Target, a hydrolase protein: MMVNNKNQGTNGGEAYKQKCNAYWESVRFQVELAYLTEGSYSAAARELNRKRVPTMHGANWHPQTVSDAISHYAELDKFNGDY

Starting design, a 94-residue minibinder: MTLLERLARFMFENRGRLAWPRESPEELEEFLIKLRDILKNEFGMGHSDIFRLQMKIVKILKEVFEEFKDEAGEASARDKIAGRVIERLRRLLQ

Backbone model:
């Protein structure tokens, strides 16, 4: 088991950013699916909590968290030229 | 096969799952999972195109379901719903 986020002052920031990006991509499908099926941010948050889809820090999903994620994914799509 | 033709076949094949978003979110979920796989694997669509199209399809489904909500039986409503969804998709994809 790797302990360590020892931030050695070289690539620690890069490693953290990659971890955050990997997390967001790992949940993208479930977040988008919940919003598509439930039709509102609050209903989507309840569904994500029911399914125990992990948040980055272990807290529950909230409507604003779902809204922020979907906005984030939309911004990614504009940056990548998909939109 | 064009995207419209493939989606029409998918709607027809899955017309029994088009019963309803409010009463059966699990059926809609399964429908959307299959749809995503078709769009990704058969048409190579990117995430944004898939999500945007799925949002439009879900809107069409909800509107069509409300149109046919008073029909109690499901067999004839399923065919009508699928046909109306395909008609809306044809207009959408032009």

The site is mostly helical. Target F29, L33, Y35, L36 and I70 form a hydrophobic patch, bordered by polar and charged residues such as R28, E32, T37, E38, E47 and D77. The starting binder meets it with L28, E29, L32, I33 and R36 from its second helix, and H47, S48, F51, Q54 and M55 from its third. All structures and effects on binding here are computational predictions, not measurements.

## Round 1: P25R/H47Q

What happens when P25R in helix 2 is combined with H47Q in helix 3?

Prediction: The pair scores far above the start and becomes the incumbent, the design to build on. Binder P25 only grazes target T37 and E38, whereas R25 forms a salt bridge with target E47, despite target R50 nearby. Binder Q47 rests against target R28, as the histidine does. The salt bridge is a plausible cause, but neither substitution is tested alone.

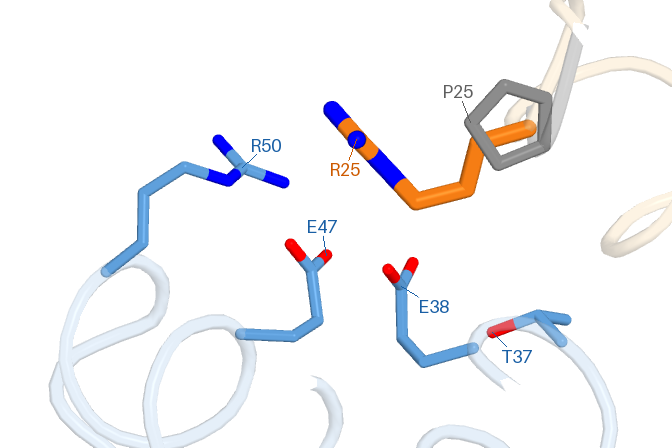
P25R near target T37, E38, E47 and R50, with the old side chain gray, the new one orange and target residues blue. These views use one predicted model apiece and draw its polar contacts as dashes; a bond that most other predictions lack is treated as absent in the text.

## Round 2: F51A

How does F51A, which trims a helix 3 ring to a methyl group, fare?

Prediction: It is predicted to impair binding greatly, so F51 stays. The binder's phenylalanine lies against target E32, Y35 and L36, and the variant cannot be placed reliably. Alanine probably leaves that surface uncovered.

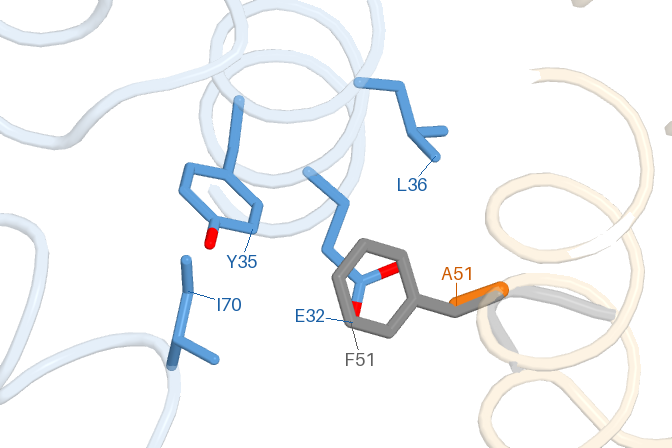
F51A laid onto the incumbent's pose, with target E32, Y35, L36 and I70.

## Round 3: R25P/K34R

What does R25P/K34R, a double substitution in helix 2, do?

Prediction: It scores far below the incumbent and is dropped. Its position on the target is uncertain. Binder K34 has no lasting target contact, so losing the bridge from R25 to target E47 is the likelier cause, though the effects are not separated.

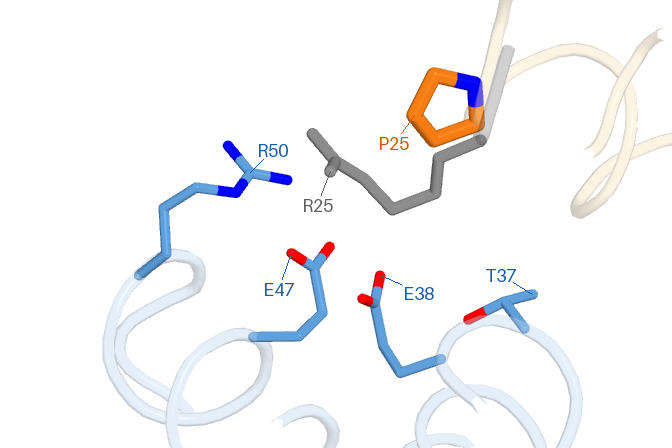
R25P beside target T37, E38, E47 and R50.

## Round 4: S48G

What follows when S48G removes a small polar side chain from helix 3?

Prediction: The variant scores above the incumbent and replaces it. Binder S48 hydrogen-bonds to target R28 and D77, which glycine merely brushes. The contacts do not explain the gain, though having no side chain may let the helix settle more comfortably.

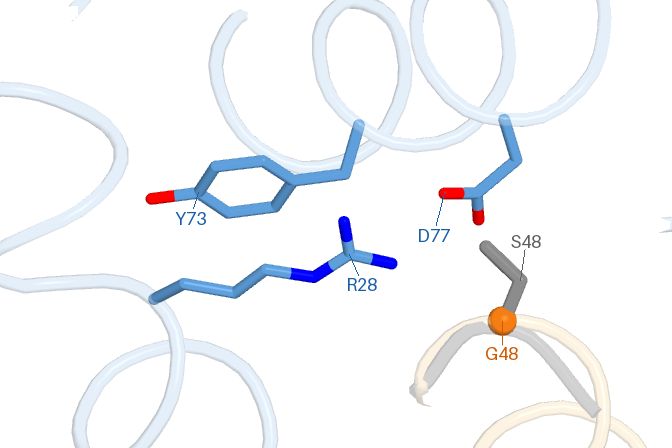
S48G with target R28, Y73 and D77.

## Round 5: L28I/G48I

How does L28I/G48I, adding an isoleucine to each interface helix, compare?

Prediction: Predicted binding falls sharply, and the incumbent stands. Binder L28 contacts target T37 and G48 skims target R28 and D77, but the variant has no dependable bound structure. A branched side chain may crowd position 48, although L28I could also contribute.

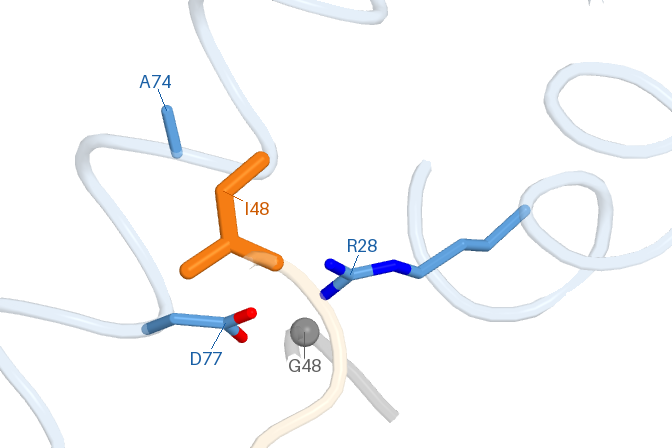
G48I with target R28, A74 and D77.

## Round 6: R36W

What if R36W puts tryptophan on helix 2?

Prediction: This scores far below the incumbent and is set aside. Binder R36 lies along target F29, while the variant's placement is unresolved. Aromatic rings often pair well, but the broad, rigid indole may not fit here.

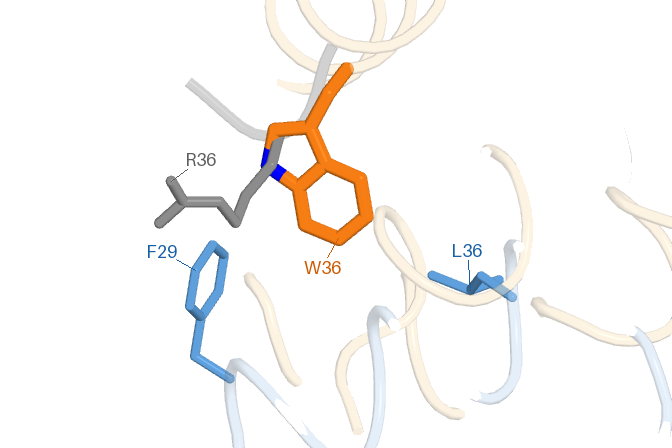
R36W laid onto the incumbent's pose, with target F29 and L36.

## Round 7: K62Y

What is the effect of K62Y, farther along helix 3?

Prediction: It is predicted to impair binding, so K62 remains. The binder's lysine just reaches target G39, whereas tyrosine hydrogen-bonds to the backbone of target T37. These contacts leave the decline unexplained: an added hydrogen bond need not be a net gain.

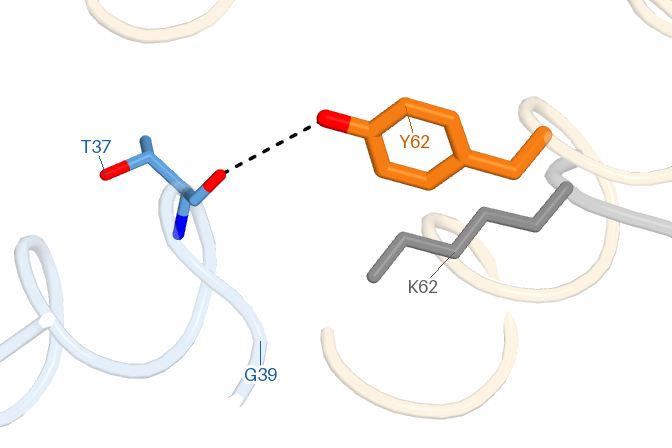
K62Y near target T37 and G39.

## Round 8: L32K/R52Y

How does L32K/R52Y, adding a charge to helix 2 and removing one from helix 3, turn out?

Prediction: The pair lands far below the incumbent and is discarded. Binder L32 nestles against target L33 and L36, while R52 pairs with target D77 and leans on Y83. No clear binding arrangement emerges for the variant. Burying a lysine and losing a salt bridge could each be costly.

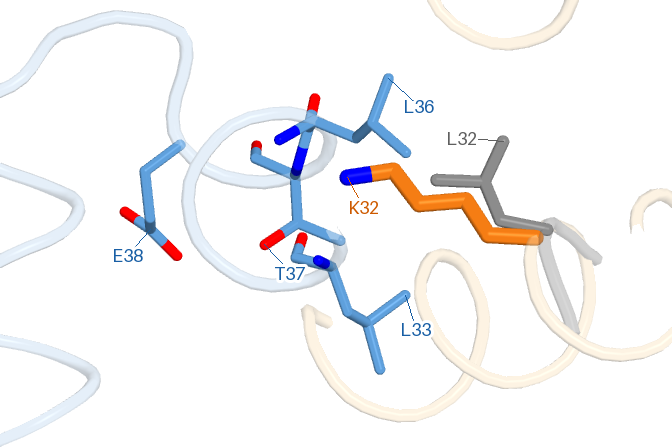
L32K laid onto the incumbent's pose, with target L33, L36, T37 and E38.

## Round 9: L28R

What happens when L28R brings a long, charged side chain to helix 2?

Prediction: It is predicted to improve binding and is carried forward. Where binder L28 simply rests on target T37, arginine hydrogen-bonds to that residue's backbone, and binder L32 gains contact with T37 too. A long hydrogen-bond donor seems to suit the end of this target helix, where carbonyls tend to be exposed.

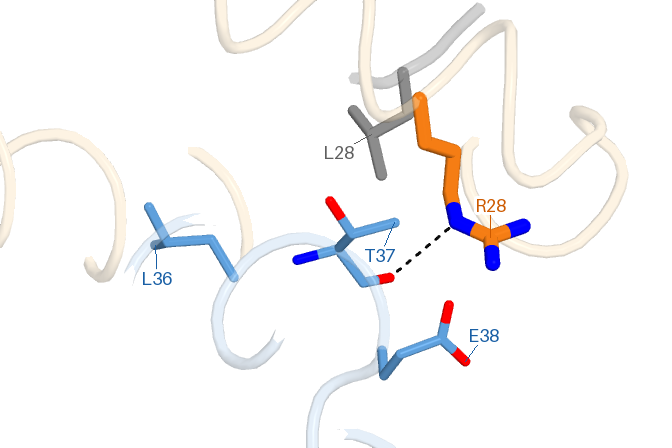
L28R with target L36, T37 and E38.

## Round 10: L32Y/R36E

What about L32Y/R36E, on neighboring turns of helix 2?

Prediction: It scores far below the incumbent, and neither substitution is kept. Binder L32 reaches target L33, L36 and T37, but tyrosine retains only L36. Binder E36 keeps little of arginine's contact with target F29, and binder F51 loses target Y35. Poorer hydrophobic coverage probably matters, and either substitution could be responsible.

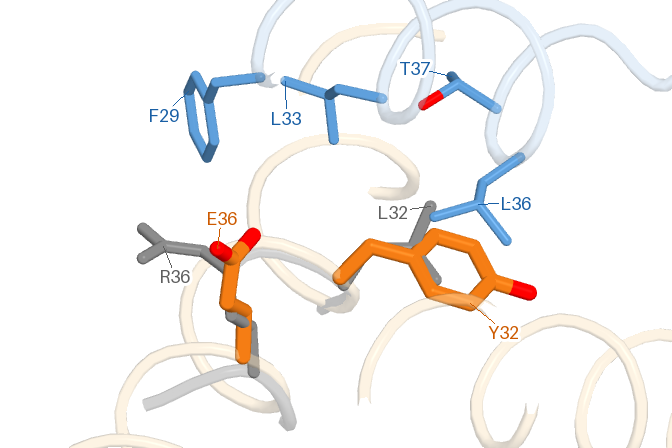
L32Y/R36E with target F29, L33, L36 and T37.

## Round 11: M55K

How does helix 3 respond to the added charge of M55K?

Prediction: The variant scores about level, so M55 stays. Lysine keeps methionine's contact with target L36 but loses Y35. Elsewhere, binder Q47 gains a hydrogen bond to target E25, and binder R52 gains one to the backbone of target Y83, perhaps offsetting the loss.

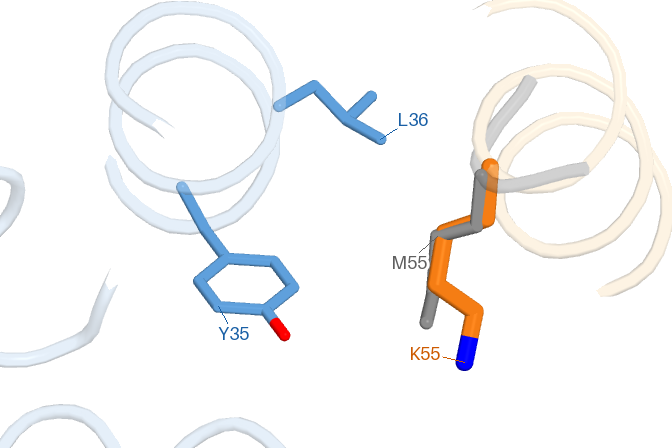
M55K beside target Y35 and L36.

## Round 12: R25V/F51Y

What comes of R25V/F51Y, with valine on helix 2 and tyrosine on helix 3?

Prediction: A large loss of binding is predicted, and the incumbent holds. Binder R25 now bridges to target E38 and E47, whereas valine only grazes E38. Binder Y51 keeps target E32 and L36 but loses Y35 and I70, and binder M55 also loses target Y35. The missing charge, the added hydroxyl or both may be at fault.

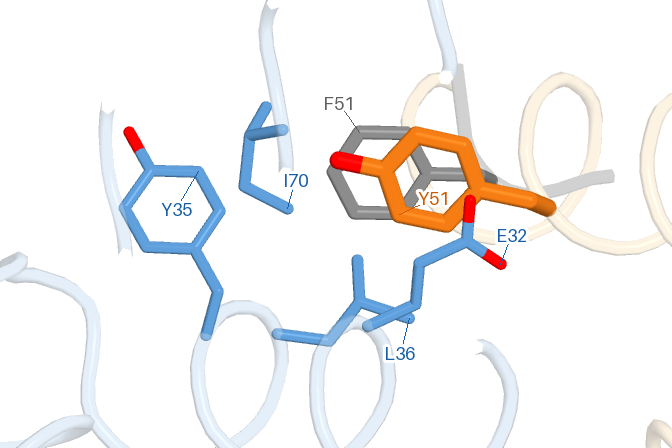
F51Y with target E32, Y35, L36 and I70.

## Round 13: K62R

What does K62R, exchanging basic residues on helix 3, do?

Prediction: Predicted binding is essentially unchanged, and K62 is retained. Arginine skims target L36 and E38 as well as G39, but such glancing contacts apparently add little.

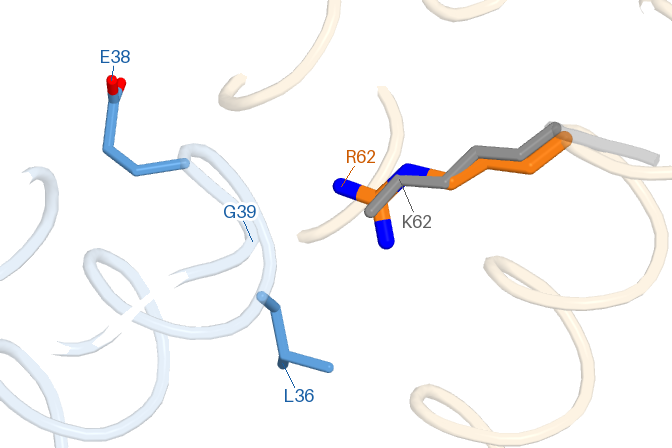
K62R near target L36, E38 and G39.

## Round 14: R25K

How does the opposite exchange, R25K on helix 2, compare?

Prediction: It roughly ties with the incumbent, which keeps R25. Lysine preserves the salt bridge to target E47 and touches E38 without bridging to it, while binder I33 loses target F29. A positive charge that reaches E47 may be enough.

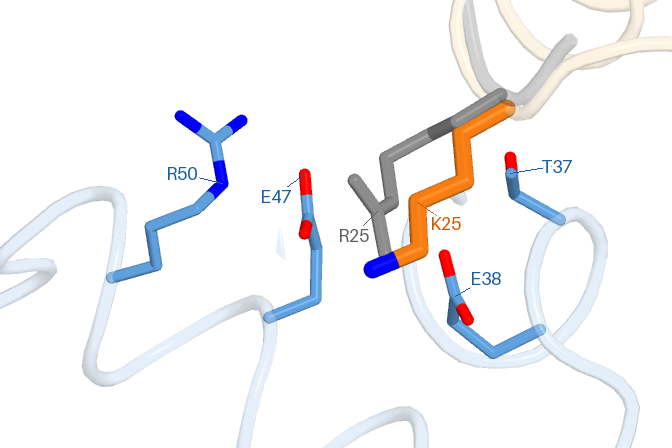
R25K with target T37, E38, E47 and R50.

## Round 15: R36H

What if R36H places histidine on helix 2?

Prediction: The variant scores above the incumbent and takes over. Histidine contacts target F29, as arginine does. Binder R25 gains packing against target E38, although binder I33 loses target F29 and binder R52 nears the like-charged target R28. With such mixed changes, it is only an inference that a compact ring fits F29 better than arginine or bulky tryptophan.

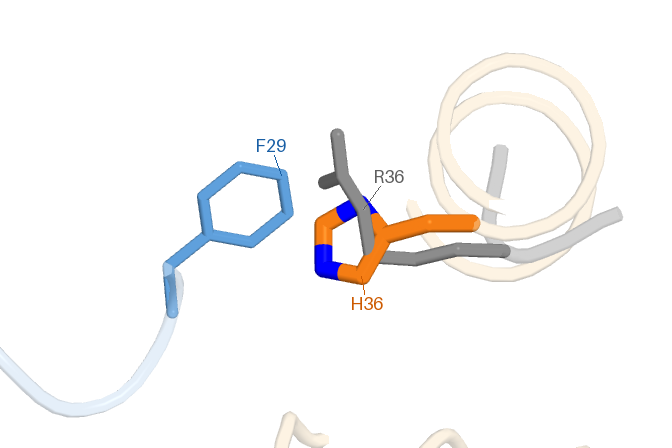
R36H beside target F29.

## Round 16: M55L

How does M55L, a hydrophobic swap on helix 3, fare?

Prediction: No real change in binding is predicted, so M55 remains. Leucine covers target Y35 and L36 just as methionine does, which fits the even result.

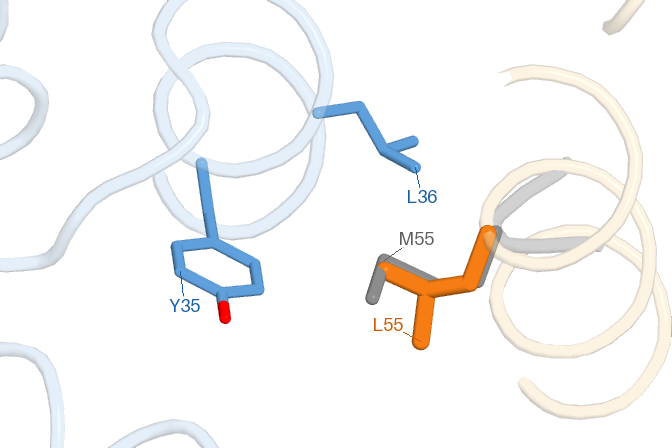
M55L with target Y35 and L36.

## Round 17: F51K

What happens when F51K trades the ring on helix 3 for a positive charge?

Prediction: It scores far below the incumbent and is rejected. The binder's lysine forms salt bridges with target E32 and D77, but sits near target R28 and gives up the ring's contacts with Y35, L36 and I70. Binder M55 loses target Y35 too. Charge pairs apparently cannot replace this hydrophobic packing.

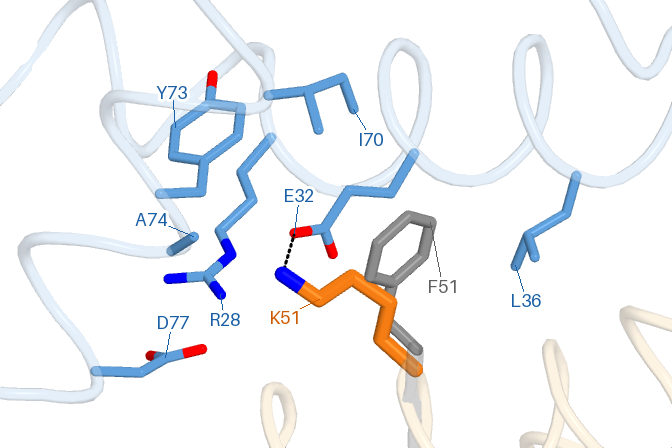
F51K among target R28, E32, L36, I70 and D77.

## Round 18: K62I

What follows when K62I makes this helix 3 position nonpolar?

Prediction: It scores on a par with the incumbent, leaving K62 in place. Isoleucine makes no persistent target contact, suggesting that lysine's faint touch on target G39 is dispensable.

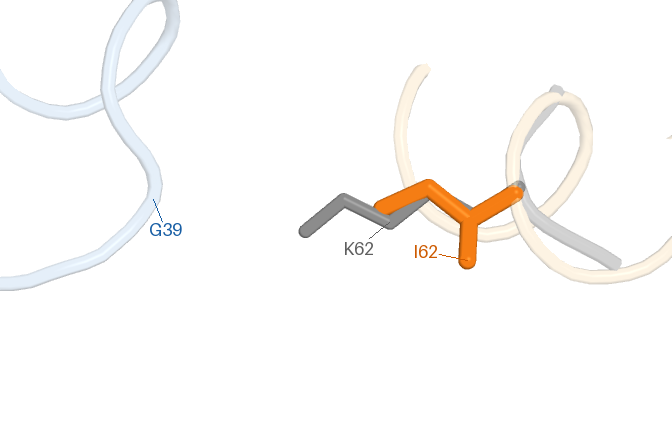
K62I near target G39.

## What the target wants

The best design carries P25R/L28R/R36H/H47Q/S48G and scores far above the start, with a confidently predicted interface.

Final design: MTLLERLARFMFENRGRLAWPRESREEREEFLIKLHDILKNEFGMGQGDIFRLQMKIVKILKEVFEEFKDEAGEASARDKIAGRVIERLRRLLQ

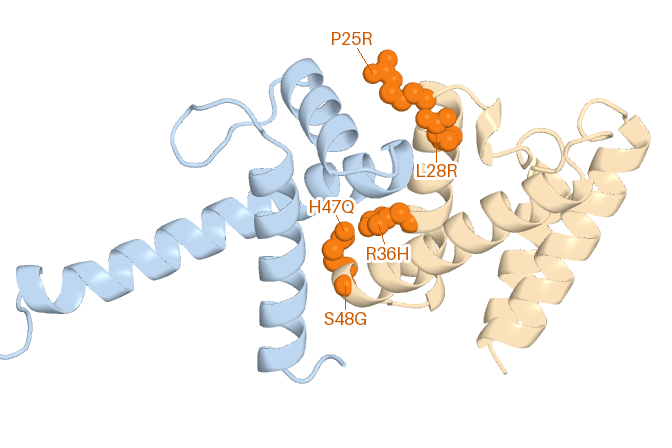
The final complex, with the target pale blue, the binder pale orange and side chains that differ from the start as orange spheres.

The predictions favor a hydrophobic center, with binder F51 against target E32, Y35, L36 and I70, and binder L32 against target L33, L36 and T37. The case for F51 is more direct, since L32 is changed only in pairs. Binder I33, Q54 and M55 extend this surface, and position 55 also accepts leucine or lysine.

Around that center, they favor arginine or lysine at binder 25 facing target E47, arginine at binder 28 for the backbone of target T37, histidine at binder 36 against target F29, and glycine at binder 48. Binder E29, Q47 and R52 make polar contacts with target K51, E32 and D77 respectively, though none is tested alone.

They disfavor alanine or lysine at binder 51, tryptophan at 36 and tyrosine at the otherwise tolerant 62. Paired substitutions also caution against lysine or tyrosine at binder 32, bulk at 48 and losing the charge at 25.